User: How can a nanobody grip a site where oily side chains lie among polar groups that are costly to strip of water? The target is a C-type lysozyme inhibitor domain-containing protein from Enterobacterales.

Target sequence: MRLWGGLVALLMLSPVQAQALSTFTLQCAGRSVMQVSLMGGGMITMAWSGQFYVGHEGGQRHLASGDAVRWFQLQNGDELWRDKARGRDFIAYAGSGRLTPCQAGAEQELKVQPLPRVPG

Starting nanobody: QVQLQESGGGLVQAGGSLRLSCAASAAIYTNGPMGWYRQAPGKERAAAAAATRNGNSSAADSVKGRFTISRDNAKNTVYLQMNSLKPEDTAVYYCAAFLFSETQTLYWGQGTQVTVSS

Computed backbone of the complex, before any changes:
Amino acid sequence: MRLWGGLVALLMLSPVQAQALSTFTLQCAGRSVMQVSLMGGGMITMAWSGQFYVGHEGGQRHLASGDAVRWFQLQNGDELWRDKARGRDFIAYAGSGRLTPCQAGAEQELKVQPLPRVPG
Amino acid sequence: QVQLQESGGGLVQAGGSLRLSCAASAAIYTNGPMGWYRQAPGKERAAAAAATRNGNSSAADSVKGRFTISRDNAKNTVYLQMNSLKPEDTAVYYCAAFLFSETQTLYWGQGTQVTVSS
Repeated sequence: MRLWGGLVALLMLSPVQAQALSTFTLQCAGRSVMQVSLMGGGMITMAWSGQFYVGHEGGQRHLASGDAVRWFQLQNGDELWRDKARGRDFIAYAGSGRLTPCQAGAEQELKVQPLPRVPG
Repeated sequence: QVQLQESGGGLVQAGGSLRLSCAASAAIYTNGPMGWYRQAPGKERAAAAAATRNGNSSAADSVKGRFTISRDNAKNTVYLQMNSLKPEDTAVYYCAAFLFSETQTLYWGQGTQVTVSS
């Protein structure tokens, strides 16, 4: 008795991942601890030791395993590769041509505060 | 005291240009990112462009090549030059500043309306 079962297509609602506002620490070999912030709209910042760089999320990338990851290009030439599904983060330092594993701290919601009107 | 004040919004025809300005108090004008968010009708507020004091900048894919952000550090002012405007760019544009603290706070101004007619 062969069951030609119907293919159950799971229609997954794609979350708007690039619009989440969050921040976390990131420790990578060869650099002091960074503060990374996902600012929505695909915008990212990376800060360490008085350095600040902005960047943007680009098209999805794949690790050698085939796993899909979020990919961010920073204006200093660095790339952040985020494998949220497996809890892995990697940095590609500008010009290095390789992925360096990083340890991410707990992700926290980025606090948003409206400011009052400026007089005059 | 932390203050942000946007100006320069208005009504413009598709294909036109506008320049937004954001005057920031000295307390908020930092080395970190400052920039512009926008909120279109019925959508969540999203980043449009940001720049650090050092002059590095980035913009959302939907506006790359059309919007240019700059900072005048002497005047504590951030500008958004918007060219080749489309009806999809219609939104309230908010100046924003990211201040590093233990809680990591993003501050927003009250916004300026940009309306692009076809």

Expert: It has to cover the nonpolar surface while leaving polar groups with hydrogen-bond partners. In the starting model, binder Leu106 and Trp108 pair with the target backbone at Lys111, Gln113 and Leu115, while the binder's CDR2 loop lies along target residues Phe52 to Gly55. Numbering is sequential along each chain and follows no antibody scheme. Every structure, gain, loss and neutral effect here is a computational estimate rather than a measurement.

User: What do I28E and T52L do to the starting design?

Expert: Together they are predicted to impair binding. Binder Ile28 only grazes target Leu115, as binder Thr52 does target Phe52 and Val54. The candidate has no reliable modelled position on the target, so contacts cannot show which mutation is responsible.

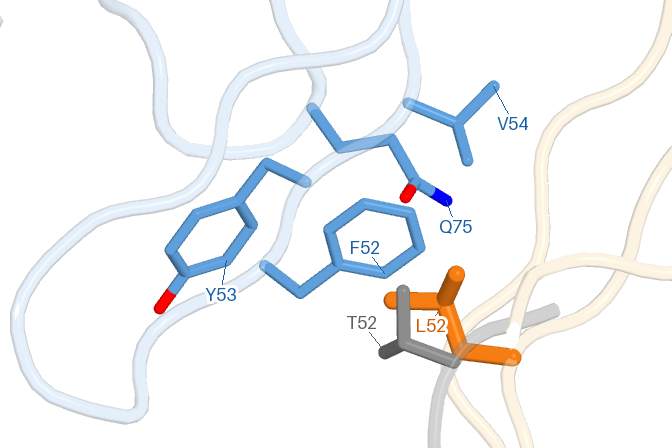
T52L near target Phe52, Tyr53, Val54 and Gln75, with the old side chain gray, the new one orange and target residues blue. These views use one predicted model apiece and draw its polar contacts as dashes; the text goes by what most predictions agree on, which may be fewer bonds.

User: What about F98L with F100Y, in CDR3?

Expert: This pair is predicted to improve binding, and the candidate becomes the best design so far. Binder Leu98 keeps the phenylalanine's contact with target Leu110 and adds Met39. Binder Tyr100 still rests against target Ala47 and Phe52 and now reaches Gln35. A flexible aliphatic chain may suit the first spot and a polar-tipped ring the second, though neither mutation can be credited separately.

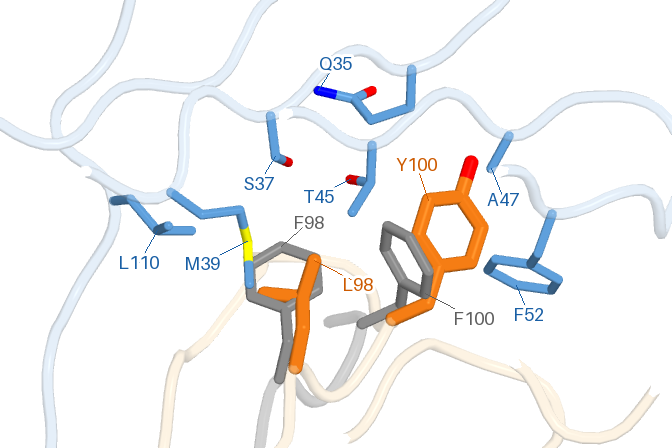
F98L and F100Y among target Gln35, Met39, Ala47, Phe52 and Leu110.

User: On that background, how do P33N and N56K fare?

Expert: They are computed to be strongly unfavorable. Beforehand, binder Pro33 touches target Thr45, and binder Asn56 hydrogen-bonds to the backbone of target Phe52 and Val54. Afterward, no dependable complex emerges. Losing either proline's rigidity or those hydrogen bonds could be the cause.

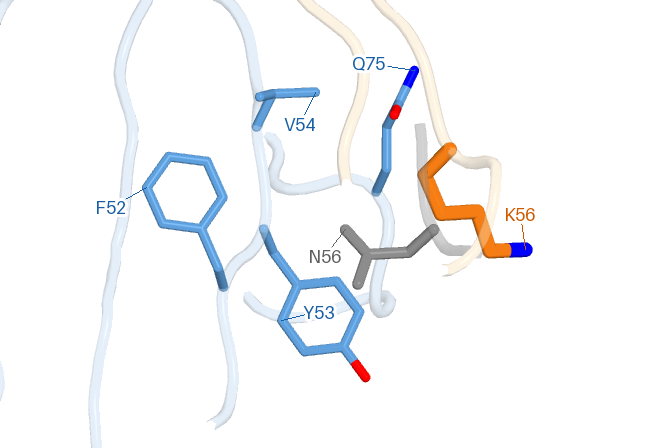
N56K beside target Phe52, Tyr53, Val54 and Gln75.

User: And I28F with A59H?

Expert: These mutations are predicted to diminish binding. Binder Ile28 and Ala59 only brush target Leu115 and His56, respectively, and neither new ring finds a lasting partner. Elsewhere, binder Leu98 loses target Leu110 and binder Leu106 loses target Val112, so the cost may be indirect.

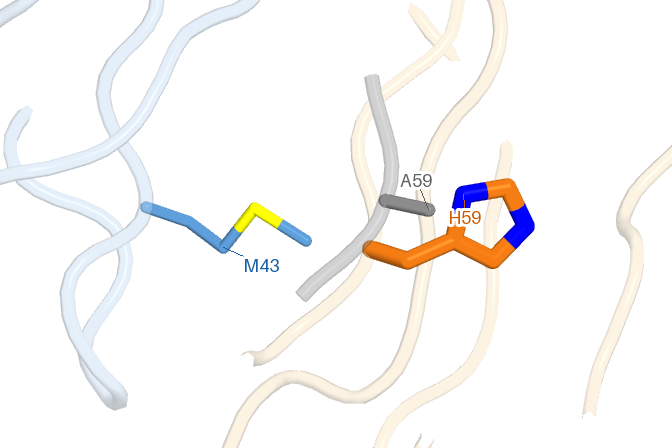
A59H shown with target Met43.

User: What happens with S57A alone?

Expert: It is computed to be roughly neutral and is not carried forward. Binder Ser57 hydrogen-bonds through its backbone to target Gln75, whereas alanine makes only glancing contact with target Val54 and Gln75. Neither that bond nor the hydroxyl seems to contribute much here.

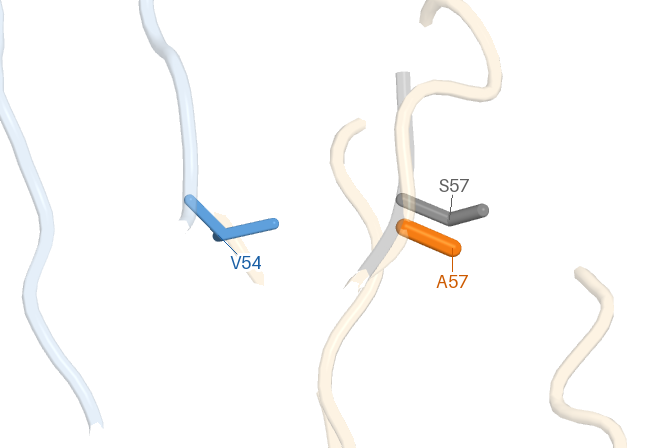
S57A next to target Val54.

User: How about Y100H and Y107H?

Expert: The two histidines are predicted to impair binding. Binder residue 100 keeps target Phe52 but gives up Gln35 and Ala47, while binder residue 107 keeps target Leu115 but gives up Gln113. The smaller, more polar rings probably cover these surfaces less well, although their effects cannot be separated.

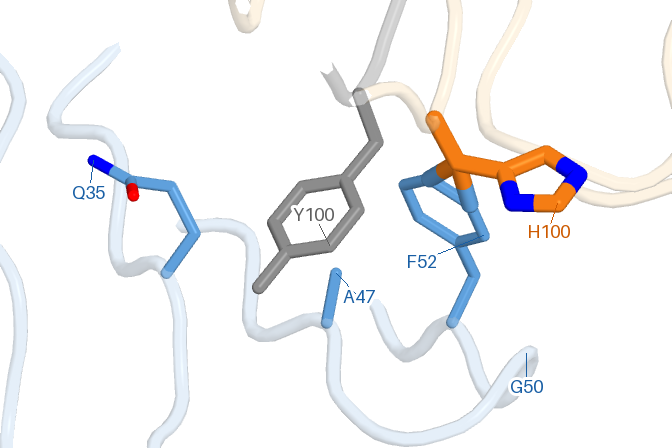
Y100H with target Gln35, Ala47, Gly50 and Phe52.

User: What does L98D do?

Expert: It is predicted to diminish binding sharply. Binder Leu98 sits against target Met39 and Leu110, and with aspartate the nanobody can no longer be placed with confidence. A likely reason is the cost of pulling a carboxylate out of water to lie beside two nonpolar side chains.

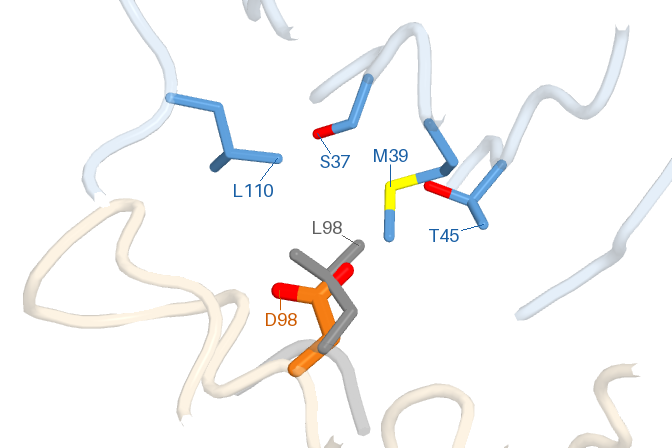
L98D amid target Ser37, Met39, Thr45 and Leu110.

User: What comes of N56D with Q104L?

Expert: The combination is computed to be favorable, and both mutations join the best design so far. Binder Gln104 touches only target Gln35, whereas leucine also reaches target Thr23 and Leu110. Binder Asp56 stays against target Gln75 but lacks the asparagine's hydrogen bonds to the target backbone and its contact with target Tyr53. The wider nonpolar contact plausibly outweighs those losses, but neither mutation is assessed alone.

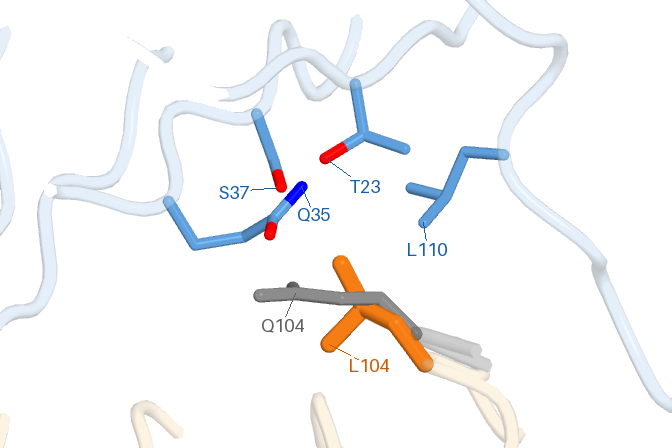
Q104L beside target Thr23, Gln35, Ser37 and Leu110.

User: From there, what about T103D and L106K?

Expert: They are predicted to impair binding severely. Binder Thr103 hardly meets target Lys111, but binder Leu106 nestles against target Met39, Leu110 and Val112 while its backbone pairs with target Lys111 and Gln113. The candidate yields no trustworthy complex. Losing that leucine's packing is the likelier cause, though the aspartate may contribute.

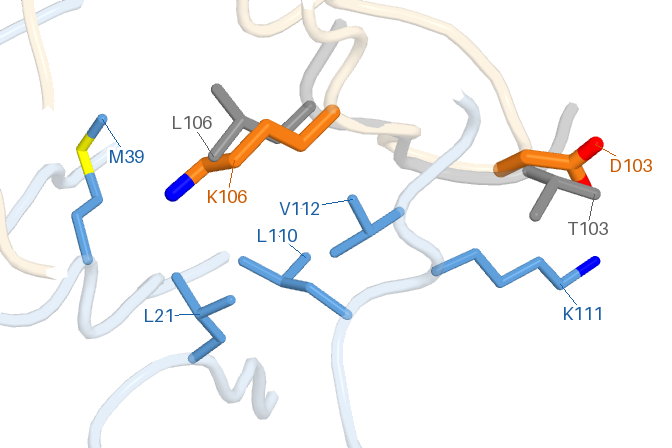
T103D and L106K with target Met39, Leu110, Lys111 and Val112.

User: How does L98I compare with the best design so far?

Expert: It is computed to be highly unfavorable. Binder Ile98 retains target Met39 but loses Leu110. In CDR1, binder Pro33 also parts from target Thr45 and Val54, and binder Asn31 from target Phe52. Isoleucine branches closer to the backbone than leucine, which suggests that shape matters here as well as hydrophobicity.

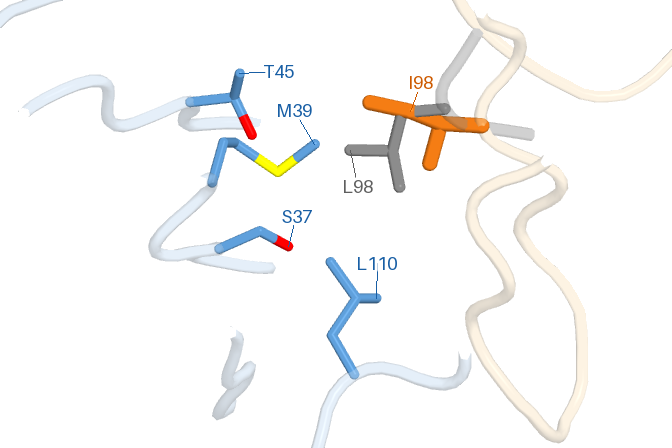
L98I among target Ser37, Met39, Thr45 and Leu110.

User: And S57I together with S58I?

Expert: That pair is predicted to diminish binding greatly. Binder Ile57 gains firmer contact than serine, meeting target Val54, Gly55 and Gln75. However, binder residue 58 loses its hold on target Val54, and binder Asn31 loses target Phe52. Two adjacent bulky side chains may be more than this stretch can seat.

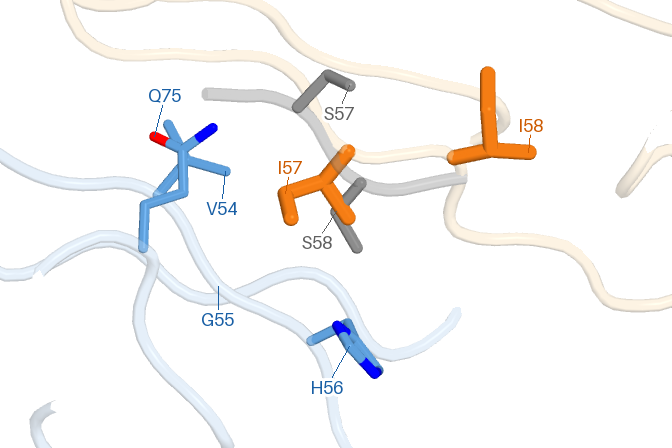
S57I and S58I near target Val54, Gly55, His56 and Gln75, with the old binder laid onto the new pose.

User: What is the effect of L98E with L104Q?

Expert: It is computed to be very unfavorable. Binder Glu98 forms hydrogen bonds to target Ser37 and Thr45, and binder Gln104 gains a backbone bond to target Lys111. Yet both positions lose the contact their leucines make with target Leu110. The new bonds apparently fail to repay the lost packing and the cost of burying polar groups.

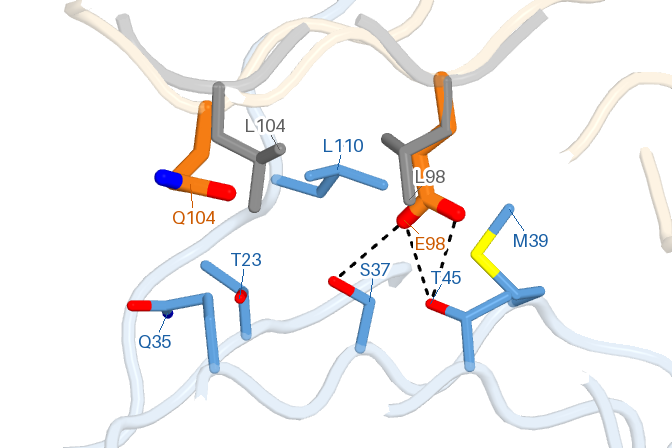
L98E and L104Q with target Thr23, Gln35, Ser37, Met39, Thr45 and Leu110.

User: What about T52S?

Expert: This mutation is predicted to impair binding markedly. In the best design so far, binder Thr52 leans on target Phe52 and Tyr53, whereas serine merely skims target Val54. Binder Asn31, Pro33 and Tyr100 each lose a contact too. Threonine's methyl group may help seat CDR2 against the aromatic pair and so steady the neighboring loops.

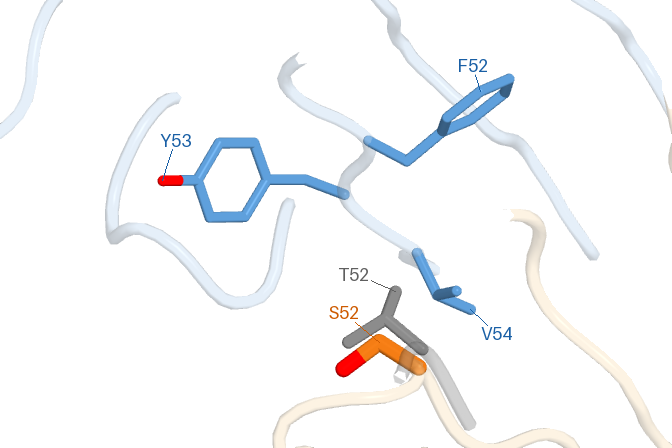
T52S beside target Phe52, Tyr53 and Val54.

User: How does a candidate with T52V and Y107W do?

Expert: Its mutations are predicted to diminish binding substantially. Binder Val52 keeps target Phe52 but loses Tyr53, while binder Trp107 adds target Pro114 to the tyrosine's contacts. Meanwhile, binder Leu98 and Leu106 both lose target Met39. Either the missing threonine hydroxyl or the larger ring could be shifting the interface.

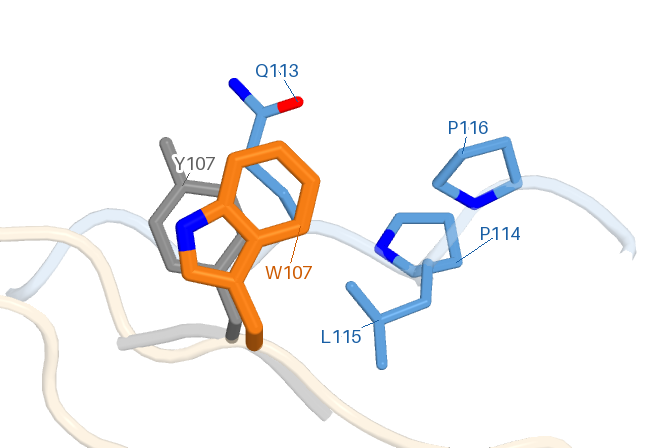
Y107W along target Gln113, Pro114, Leu115 and Pro116.

User: And P33V with L98F?

Expert: These are computed to be strongly unfavorable. Binder Pro33 contacts target Thr45 and Val54, binder Leu98 contacts target Met39 and Leu110, and replacing both leaves no convincing bound arrangement. The starting nanobody does form a modelled interface with its own Phe98, so the valine or the changed background probably contributes.

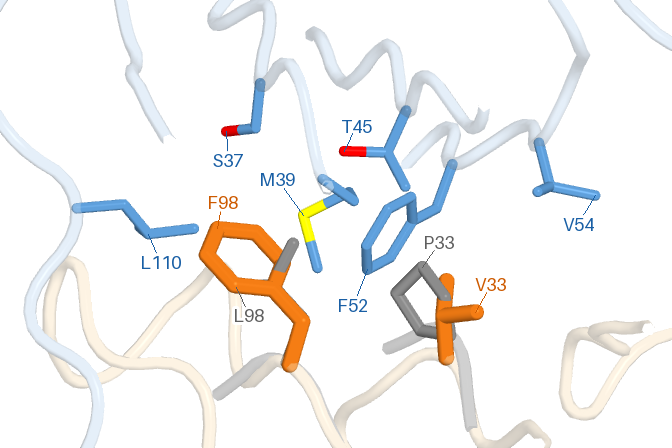
P33V and L98F among target Met39, Thr45, Phe52, Val54 and Leu110.

User: What do S57G and L106S do?

Expert: They are predicted to impair binding heavily. Binder Ser57 has only faint contact with the target, whereas binder Leu106 engages target Met39, Leu110 and Val112. The candidate's placement is too uncertain to inspect. Serine is probably too small and polar for that patch, and glycine may also loosen CDR2.

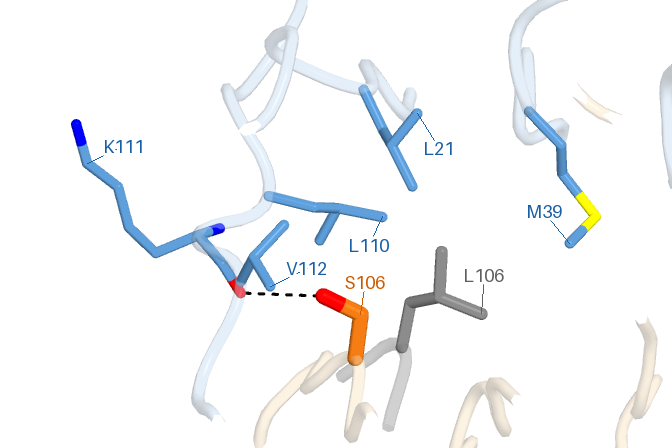
L106S near target Leu21, Met39, Leu110 and Val112.

User: What about L106V by itself?

Expert: Valine is predicted to diminish binding steeply, and no reliable complex results. It is nonpolar, but shorter than leucine and branched nearer the backbone. Spanning target Met39, Leu110 and Val112 seems to take leucine's reach and shape.

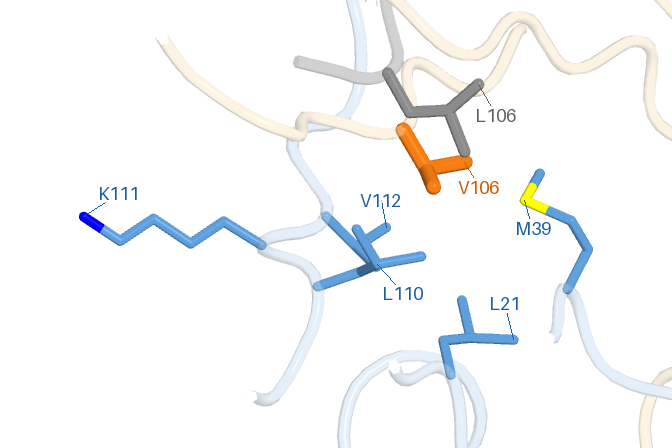
L106V with target Leu21, Met39, Leu110 and Val112.

User: How does S58V fare?

Expert: It is predicted to boost binding and is kept. Binder Ser58 touches only target Val54, while valine also meets target Met43, Gly55 and Gln75. As the sole mutation, it earns the credit, probably because a compact nonpolar side chain covers this patch without crowding it.

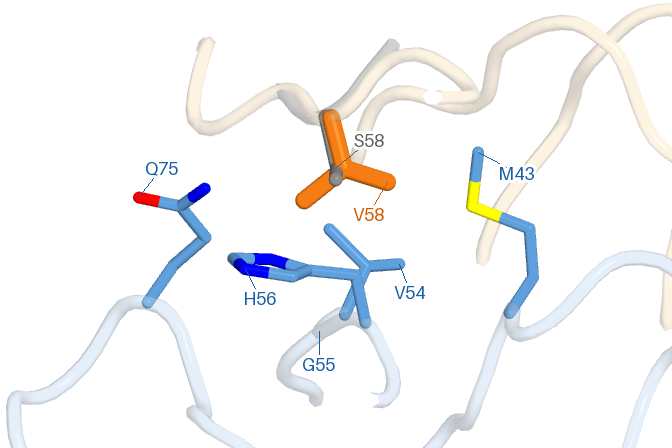
S58V amid target Met43, Val54, Gly55, His56 and Gln75.

User: Which design is best overall?

Expert: The one carrying N56D, S58V, F98L, F100Y and Q104L. Together these are predicted to improve binding greatly over the start, and the interface is modelled with confidence.

Final nanobody: QVQLQESGGGLVQAGGSLRLSCAASAAIYTNGPMGWYRQAPGKERAAAAAATRNGDSVAADSVKGRFTISRDNAKNTVYLQMNSLKPEDTAVYYCAALLYSETLTLYWGQGTQVTVSS

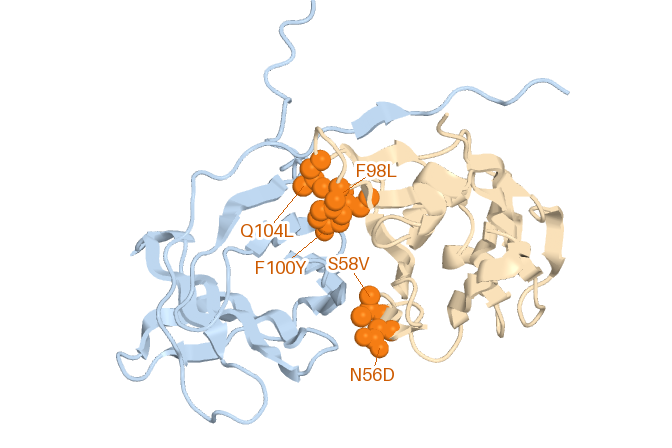
The whole final complex, with the target pale blue, the binder pale orange and side chains that differ from the start as orange spheres.

User: So what does this target want from a binder?

Expert: The predictions favor leucines at binder positions 98, 104 and 106, gathered around target Leu110, with 98 and 106 also covering target Met39. Single mutations support those two, while the evidence for 104 comes only from pairs. Alongside them, binder Leu106 and Trp108 maintain backbone pairing with target Lys111, Gln113 and Leu115.

In CDR2, they favor compact branched side chains: binder Thr52 against target Phe52 and Tyr53, and binder Val58 against target Met43 and Val54. With less certainty, since these positions change only in pairs, they favor binder Pro33 on target Thr45, binder Tyr100 on target Ala47 and Phe52, and binder Tyr107 on target Gln113 and Leu115. Binder position 56 accommodates aspartate, and 57 accepts serine or alanine.

On the binder, the predictions argue against charged or small polar residues at 98 and 106, trimming Thr52 to serine, and adding bulk at 57 and 58 together. They also favor an exact fit over general greasiness, since even isoleucine at 98 or valine at 106 is computed to be strongly unfavorable.